Nanobody mutations against a bacterial serine/threonine phosphatase

The target is a serine/threonine protein phosphatase from Gammaproteobacteria: MGVRLRAASVRGPAHTEAGMPNQDAVLIRQGRWGWLAAVSDGMGSRPRADIGARTLCKAAFDSVRELHFDCTDRAWVETLECNWLARLGMLRIAAKDAVATCLLAWGLPDSRFRLAQLGDGLILGHPAPAHGLLSRDGGSFGNLTRGLGLSWRLEDWRFDSGQLLAPGDALVLMTDGISDDLGSTDGLVSMLARELRNRGARSARAALTRDLTDWPTAHHSDDKTVAIIYRV

The starting nanobody is: EVQLLESGGGLVQPGGSLRLSCAASGFDSIISFMSWVRQAPGKGPEWVSAIFNDGSTTDYADSVKGRFTISRDNSKNTLYLQMNSLRAEDTAVYYCAKPKRIETGEFDYRGQGTLVTVSS

Predicted complex (target, then binder):
């Protein structure tokens, strides 16, 4: 009757070779209040991209614990930005040095969920198309990658909502290191839910981490991060 | 245990076709790619093609693009390589593999291979 959350994030070989940290971040949390998955990709041209991404995930958790689930989309993401800026301020980090993308899935124990996205990455849902939030088609004038730490308008964000009604219904959040290699939709999400259905949390994390570490494509060098939410 | 078993190789004339199969089992993977790699006598492994395990994302080496098609049937846990317009330089032992690095043909696991000989 509930949902399970699984996640993994690995530093890519390019950052390992350069002596740089993983600039992706992920956070999953679950309790009687509901659940959150947050995925963030630090903008690699910024000197504190790694801290920006990690802090964004923490601020996302702060925000859903402060807000009522039925708050407006604007209240949600403005609270997120406020909490993010407060955390960066305590670290003496300017937001422009810590720009990061934002992929969020926030849900209740009763299967309802909300999605928010700013910048690159991919959120997929099953069943589709009601949950097919596309994130990578930049389409933006001026060619800047969108992220928290840059000026934004609410229209720069993508929002969606839905329910995980049946066992096997799922959401997947991915950074570009994974999604750039994939053109898939419903088949991917349902396959992931199926593969995870009979695994414990430790086994799932180990397998996902190994899969991302062993990523074999031309994009194998990028940081790679995935979060999966599935109904059991 | 990981098991990969290739089949479908044989002798074929230039311009002919063959379809290779790979029965796969025992992987502890959730997100993975599978590939075909070939090795001609006296040469190192050469990557041929790769496919993501949902079946939708594929890639090919330049030397085989337009002639070979990779596919998979997840219900049968089977990987396929359809090879058309075969040439003498396609002669090799073909392996299905869990790749370590797709473009270089490096792998973590492979089967015993199936021999394809293209000769008049």
């Amino acid at each position: 009757m509930g949902v399970r959350l699984r996640a993994a994030s690995v530093r890519g070989p390019a950052h390992t070779e350069a002596g740089m940290p993983n600039q992706d971040a992920v956070l999953i949390r679950q309790g009687r209040w509901g659940w959150l998955a947050a995925v963030s990709d630090g903008m690699g041209s910024r000197p504190r991209a790694d801290i920006g991404a990690r802090t964004l995930c923490k601020a996302a958790f702060d925000s859903v614990r402060e807000l009522h689930f039925d708050c407006t989309d604007r209240a949600w993401v403005e609270t997120l930005e406020c909490n993010w800026l407060a955390r960066l301020g305590m670290l003496r980090i300017a937001a422009k040095d810590a720009v990061a993308t934002c992929l969020l899935a926030w849900g209740l124990p009763d299967s309802r969920f909300r999605l928010a996205q700013l910048g690159d990455g991919l959120i997929l849902g099953h069943p589709a198309p009601a949950h097919g939030l596309l994130s990578r088609d930049g389409g933006s004038f001026g060619n800047l990658t969108r992220g928290l730490g840059l000026s934004w308008r609410l229209e720069d964000w993508r929002f969606d909502s839905g329910q995980l009604l049946a066992p096997g219904d799922a959401l997947v959040l991915m950074t570009d290191g994974i999604s750039d290699d994939l053109g898939s939709t419903d088949g991917l999400v349902s396959m992931l839910a199926r593969e995870l259905r009979n695994r414990g949390a430790r086994s799932a994390r180990a397998a996902l981490t190994r899969d991302l570490t062993d990523w074999p494509t031309a994009h194998h060098s990028d940081d790679k991060t995935v979060a999966i939410i599935y109904r059991v | 245990e990981v098991q990969l078993l290739e089949s479908g190789g044989g002798l074929v004339q230039p311009g002919g076709s063959l379809r290779l199969s790979c029965a796969a089992s025992g992987f502890d993977s959730i997100i993975s790619f599978m590939s075909w790699v070939r090795q001609a006598p006296g040469k190192g492994p050469e990557w041929v093609s790769a496919i993501f395990n949902d079946g939708s994302t594929t890639d090919y080496a330049d030397s085989v693009k337009g002639r070979f098609t990779i596919s998979r049937d997840n219900s049968k846990n089977t990987l396929y390589l359809q090879m058309n317009s075969l040439r003498a330089e396609d002669t090799a032992v073909y392996y299905c593999a869990k790749p370590k690095r797709i473009e270089t043909g490096e792998f973590d696991y492979r089967g015993q291979g199936t021999l394809v000989t293209v000769s008049s």

Numbering runs sequentially along each chain rather than by an antibody scheme. Residues named here belong to the binder if numbered up to 120, and otherwise to the target. Structures and binding outcomes alike are computed predictions, not measurements.

The site combines helices and loops. The binder's CDR1 meets a helical surface where Leu192, Leu196 and Leu208 lie beside the charged Arg199, Arg210 and Asp211. CDR2 faces the region around Leu182 and Leu188, while CDR3 follows the loop from Pro216 to His220. Each candidate is compared with the parent sequence, the best design so far.

Candidate 1. Ile30 in CDR1 rests against Leu196, Arg199, Ala207 and Leu208, and its backbone hydrogen-bonds to Asp211. What does Ile30Tyr do to binding? Result: It greatly weakens predicted binding, so Ile30 stays. No reliable binding arrangement emerges. The large ring and polar hydroxyl probably fit poorly among these mostly aliphatic neighbours.

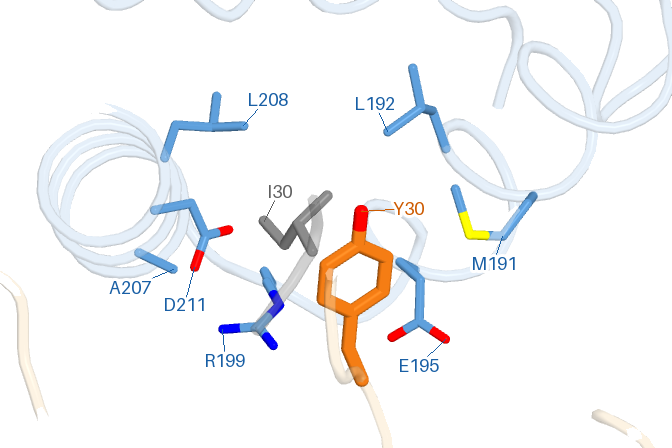
Ile30Tyr is overlaid on the parent pose near Arg199, Ala207 and Leu208, with the old side chain gray, the new one orange and target residues blue. Only one of the repeated predictions is pictured each time, with dashes for its possible hydrogen bonds; the text follows the consensus of the predictions, so the two can differ.

Candidate 2. Ile30Val shortens the same side chain, beside Leu196 and Leu208, by one carbon. Is binding tighter or looser? Result: Much looser in the prediction, and Ile30 stays. The binder's placement becomes uncertain. Since tyrosine also fares badly, this spot seems to need a close match in size and shape.

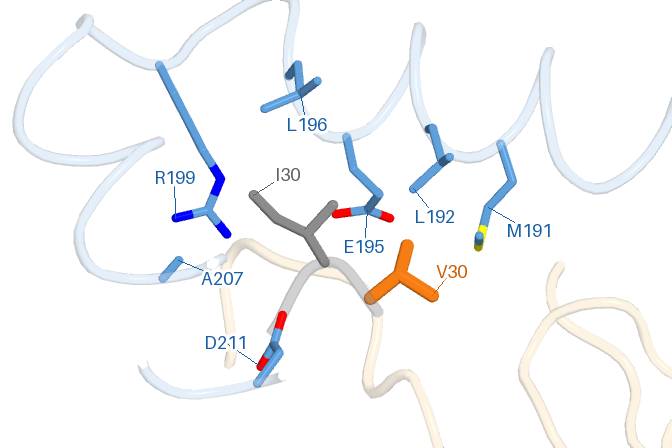
Ile30Val is overlaid on the parent pose near Leu196, Arg199 and Ala207.

Candidate 3. Phe52 in CDR2 lies against Leu182 and Leu188. Is the Phe52Leu variant worse at binding than the parent sequence? Result: No, it is predicted to be far better and becomes the parent sequence. Leu52 only grazes Leu182, Leu188 and Trp215. Elsewhere, Ile30 reaches Ala204 and Ser56 reaches Ser184, while Ile31 loses Leu208. Leucine's own contacts hardly explain the gain, but removing the ring may let neighbouring residues settle better.

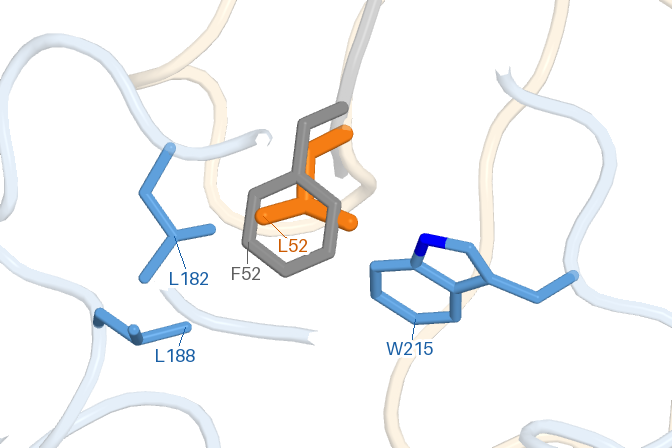
Phe52Leu is shown with Leu182, Leu188 and Trp215.

Candidate 4. Asp28 in CDR1 forms salt bridges with Arg199 and Arg210, plus a backbone hydrogen bond to Arg210. Which way does Asp28Tyr shift affinity? Result: Predicted affinity drops sharply, so Asp28 remains. The complex has no dependable geometry, plausibly because neutral tyrosine cannot balance the arginines' positive charge.

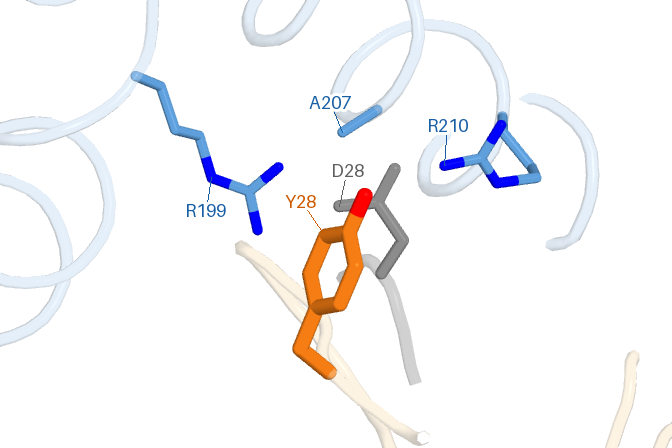
Asp28Tyr is overlaid on the parent pose near Arg199 and Arg210.

Candidate 5. Ile102 in CDR3 touches Pro216 and Thr217 and shares a backbone-to-backbone hydrogen bond with Pro216. What does Ile102Trp do to binding? Result: It severely weakens modelled binding and is dropped. The new contacts are uncertain, but the bulky indole may keep the two backbones from pairing.

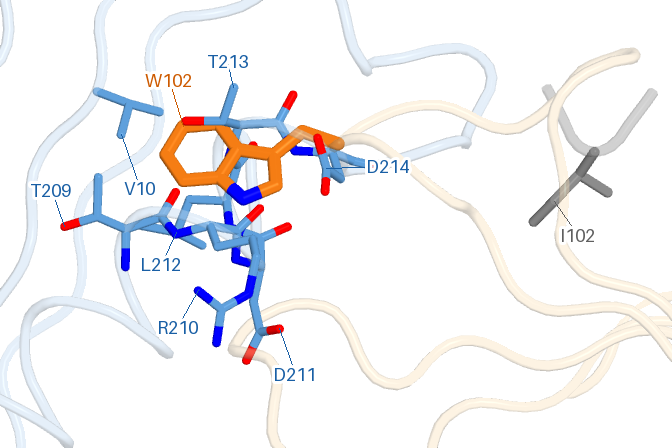
Ile102Trp is overlaid on the parent pose near Leu212, Thr213 and Asp214.

Candidate 6. Ile31 in CDR1 sits against Leu192 and Trp215, with a backbone hydrogen bond to Asp211. Tighter or looser binding after Ile31Phe? Result: Looser, as computed, so Ile31 stays. Phe31 keeps those contacts and also presses against Ile178, Leu188 and Asp211. Ile30 trades Ala204 for Glu195, and Thr57 gains a hydrogen bond to the Ser184 backbone. More contact need not mean a better fit: the ring may nudge CDR1 out of its preferred position.

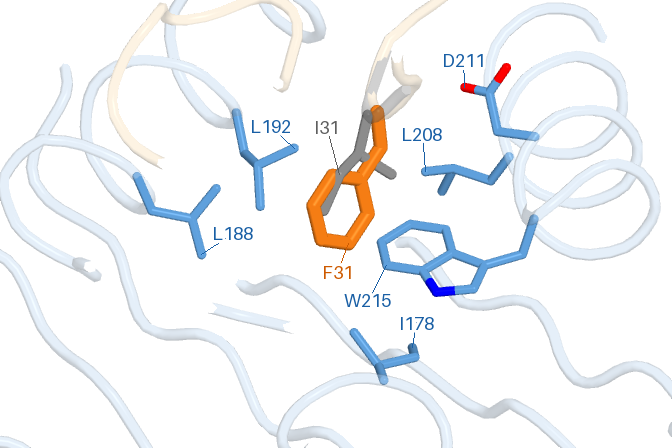
Ile31Phe is shown with Ile178, Leu188, Leu192 and Trp215.

Candidate 7. Ser29 in CDR1 hydrogen-bonds to Asp211 and, through its backbone, to Arg199. Does Ser29Lys bind worse than the parent sequence? Result: Yes, far worse by prediction, and Ser29 is kept. No convincing docking is found. Although lysine could attract Asp211, it is probably too long to replace serine's close hydrogen bond, and nearby arginines may repel it.

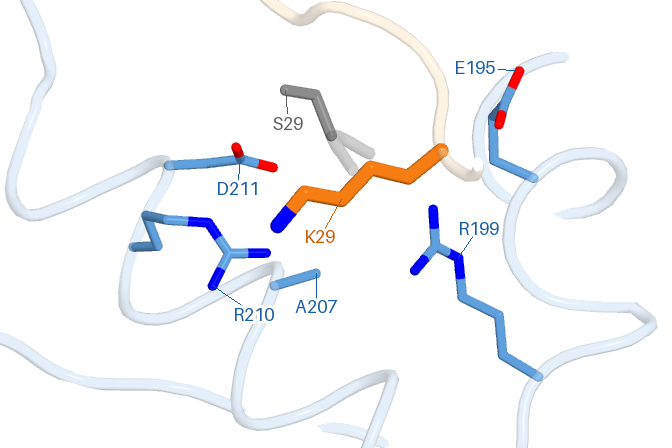
Ser29Lys is overlaid on the parent pose near Arg199, Arg210 and Asp211.

Candidate 8. Lys98 in CDR3 makes no consistent contact with the target. In which direction does Lys98Asp move affinity? Result: Steeply downward in the prediction, so Lys98 remains. The binding mode is unresolved, and contacts do not explain the loss. Reversing the charge might reshape CDR3 or repel the target's Asp214.

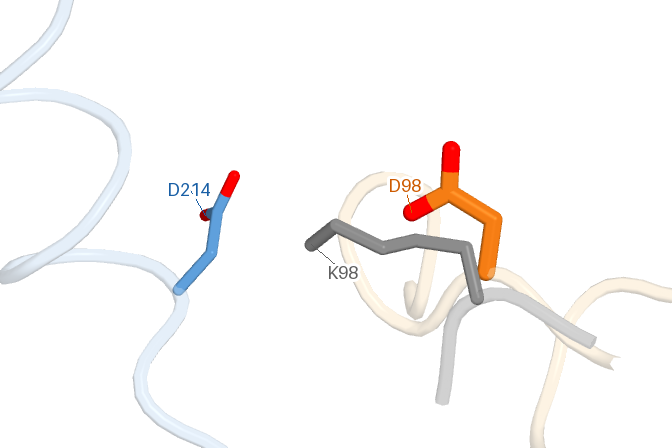
Lys98Asp is overlaid on the parent pose with Asp214.

Candidate 9. Phe33 in CDR1 lies along Trp215, Pro216 and Thr217. What does Phe33Leu do to binding? Result: It is expected to weaken binding greatly, and Phe33 stays. The binder cannot be placed reliably. An aromatic face suits tryptophan and proline, and leucine probably cannot supply that broad, flat contact.

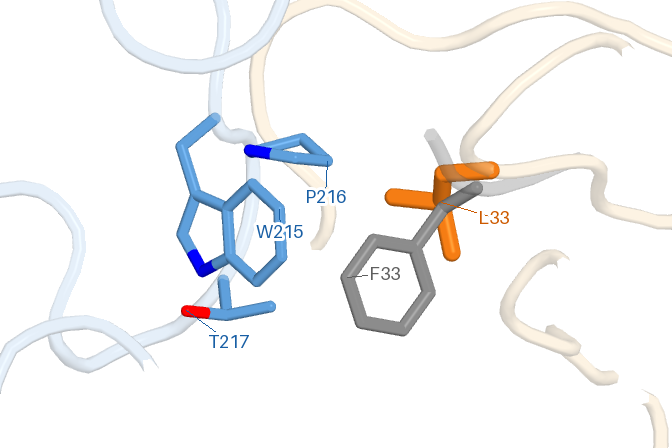
Phe33Leu is overlaid on the parent pose near Trp215, Pro216 and Thr217.

Candidate 10. Ile31 meets Leu192 and Trp215 with its side chain and Asp211 with its backbone. Tighter or looser binding after Ile31Pro? Result: Far looser, as modelled, so the mutation is dropped. No clear interface emerges. Proline lacks the amide hydrogen needed to donate a bond to Asp211, and its rigid ring may distort CDR1.

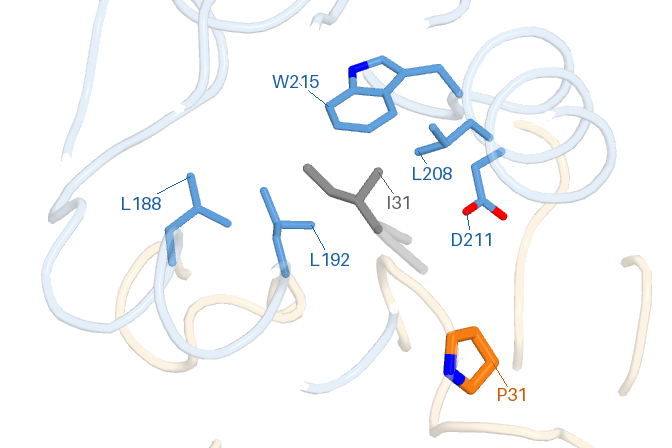
Ile31Pro is overlaid on the parent pose near Leu192, Asp211 and Trp215.

Candidate 11. Ile31Arg puts a positive charge where isoleucine touches Leu192 and Trp215, close to Asp211. Is this variant worse at binding than the parent sequence? Result: Yes, it is predicted to be much worse, and Ile31 stays. Its orientation on the target is uncertain. Burying a long, charged side chain probably costs more than pairing with Asp211 could repay.

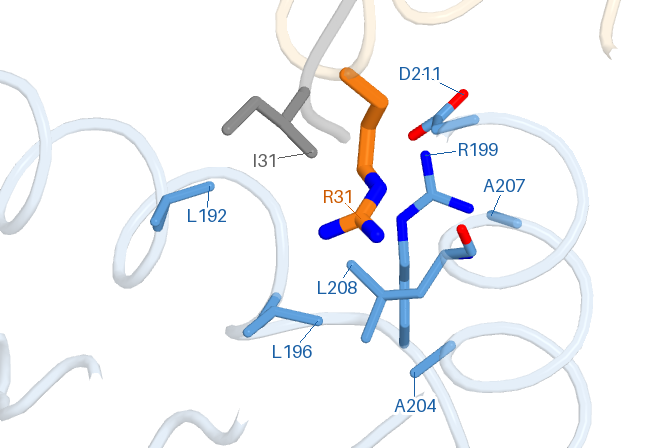
Ile31Arg is overlaid on the parent pose near Leu192, Leu208 and Asp211.

Candidate 12. Arg101 in CDR3 leans on His220 and hydrogen-bonds to it. Which way does Arg101Glu shift affinity? Result: Computed affinity falls a long way, so Arg101 remains. No trustworthy arrangement appears. Negative charge may be unwelcome near a target stretch that already carries Asp211 and Asp214.

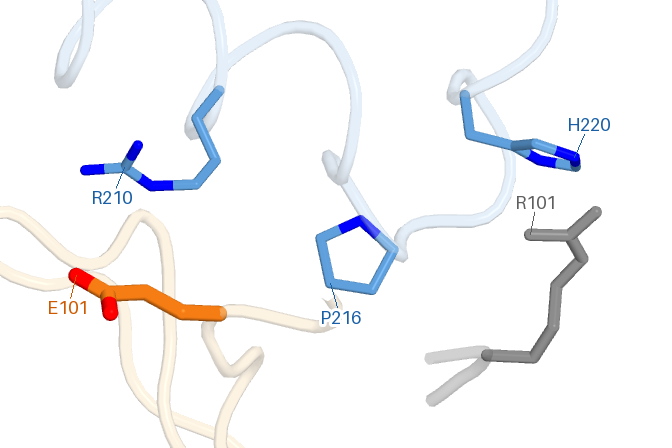
Arg101Glu is overlaid on the parent pose near Arg210, Pro216 and His220.

Candidate 13. Ser56 in CDR2 touches Ser184 and hydrogen-bonds to its backbone. What does Ser56Tyr do to binding? Result: It strengthens predicted binding and joins Phe52Leu in the parent sequence. Tyr56 gives up the hydrogen bond but spreads across Ser184, Asp186 and Gly187, while Ile31 regains Leu208. Glycine's lack of a side chain likely leaves room for the ring to lie close.

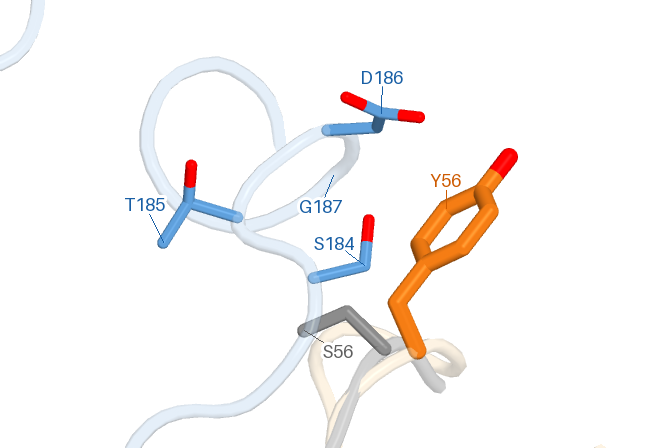
Ser56Tyr is shown with Ser184, Asp186 and Gly187.

Candidate 14. In the new parent sequence, Arg101 still touches and hydrogen-bonds to His220. Tighter or looser binding after Arg101Met? Result: Neither, really; predicted binding is comparable, and Arg101 is kept. Met101 leaves His220 and merely brushes Pro216, Thr217 and Ala218. The His220 bond therefore seems dispensable, suggesting that glutamate's charge is what harms candidate 12.

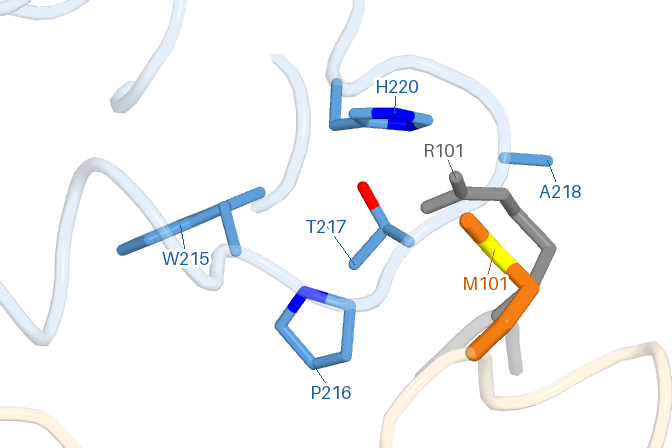
Arg101Met is shown with Pro216, Thr217, Ala218 and His220.

Candidate 15. Thr57 in CDR2 contacts Leu182 and hydrogen-bonds to the Gly183 backbone. Does Thr57Ile bind worse than the parent sequence? Result: Yes, far worse as computed, so Thr57 stays. Ile57 keeps Leu182 but loses the hydrogen bond. Asp54 exchanges its Leu188 contact for a salt bridge with Arg194, and Tyr56 trades Ser184 for Met191. Threonine's hydroxyl probably holds CDR2 in register, and the new salt bridge does not appear to compensate.

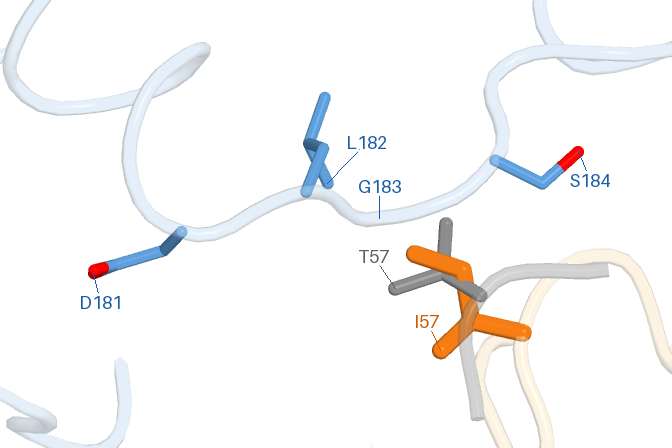
Thr57Ile is shown with Leu182, Gly183 and Ser184.

Candidate 16. Ile31 now nestles among Leu192, Leu208, Asp211 and Trp215, keeping its backbone bond to Asp211. In which direction does Ile31Glu move affinity? Result: Downward, with a large predicted loss, so Ile31 remains. No well-defined complex emerges. Glutamate would likely bury a negative charge among hydrophobic residues and beside the like-charged Asp211.

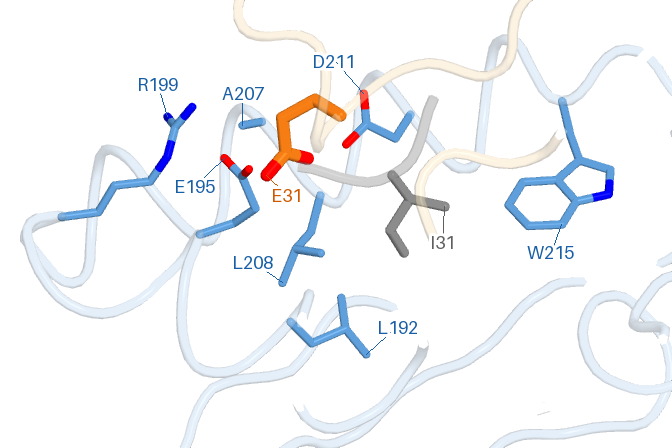
Ile31Glu is overlaid on the parent pose near Leu192, Leu208, Asp211 and Trp215.

The best design overall is Phe52Leu/Ser56Tyr, predicted to bind far better than the start, with a confidently modelled interface: EVQLLESGGGLVQPGGSLRLSCAASGFDSIISFMSWVRQAPGKGPEWVSAILNDGYTTDYADSVKGRFTISRDNSKNTLYLQMNSLRAEDTAVYYCAKPKRIETGEFDYRGQGTLVTVSS

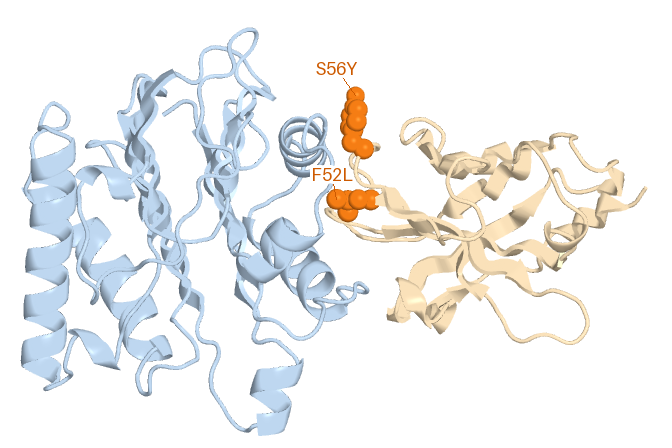
The final complex shows the target in pale blue, the binder in pale orange and the Phe52Leu/Ser56Tyr side chains as orange spheres.

For this target, the predictions favor a closely fitted CDR1: acidic Asp28 against the arginines, small polar Ser29 at Asp211, isoleucines at 30 and 31 on the hydrophobic helical surface, and aromatic Phe33 against Trp215 and Pro216. In CDR2 they favor leucine over phenylalanine at 52, tyrosine over serine at 56, and threonine's hydroxyl at 57. In CDR3 they favor keeping Lys98 and the backbone pairing of Ile102, while position 101 accepts arginine or methionine.

They disfavor extra bulk at 30, 31 or 102, smaller side chains at 30 or 33, lysine at 29, charge or proline at 31, and acidic residues at 98 or 101.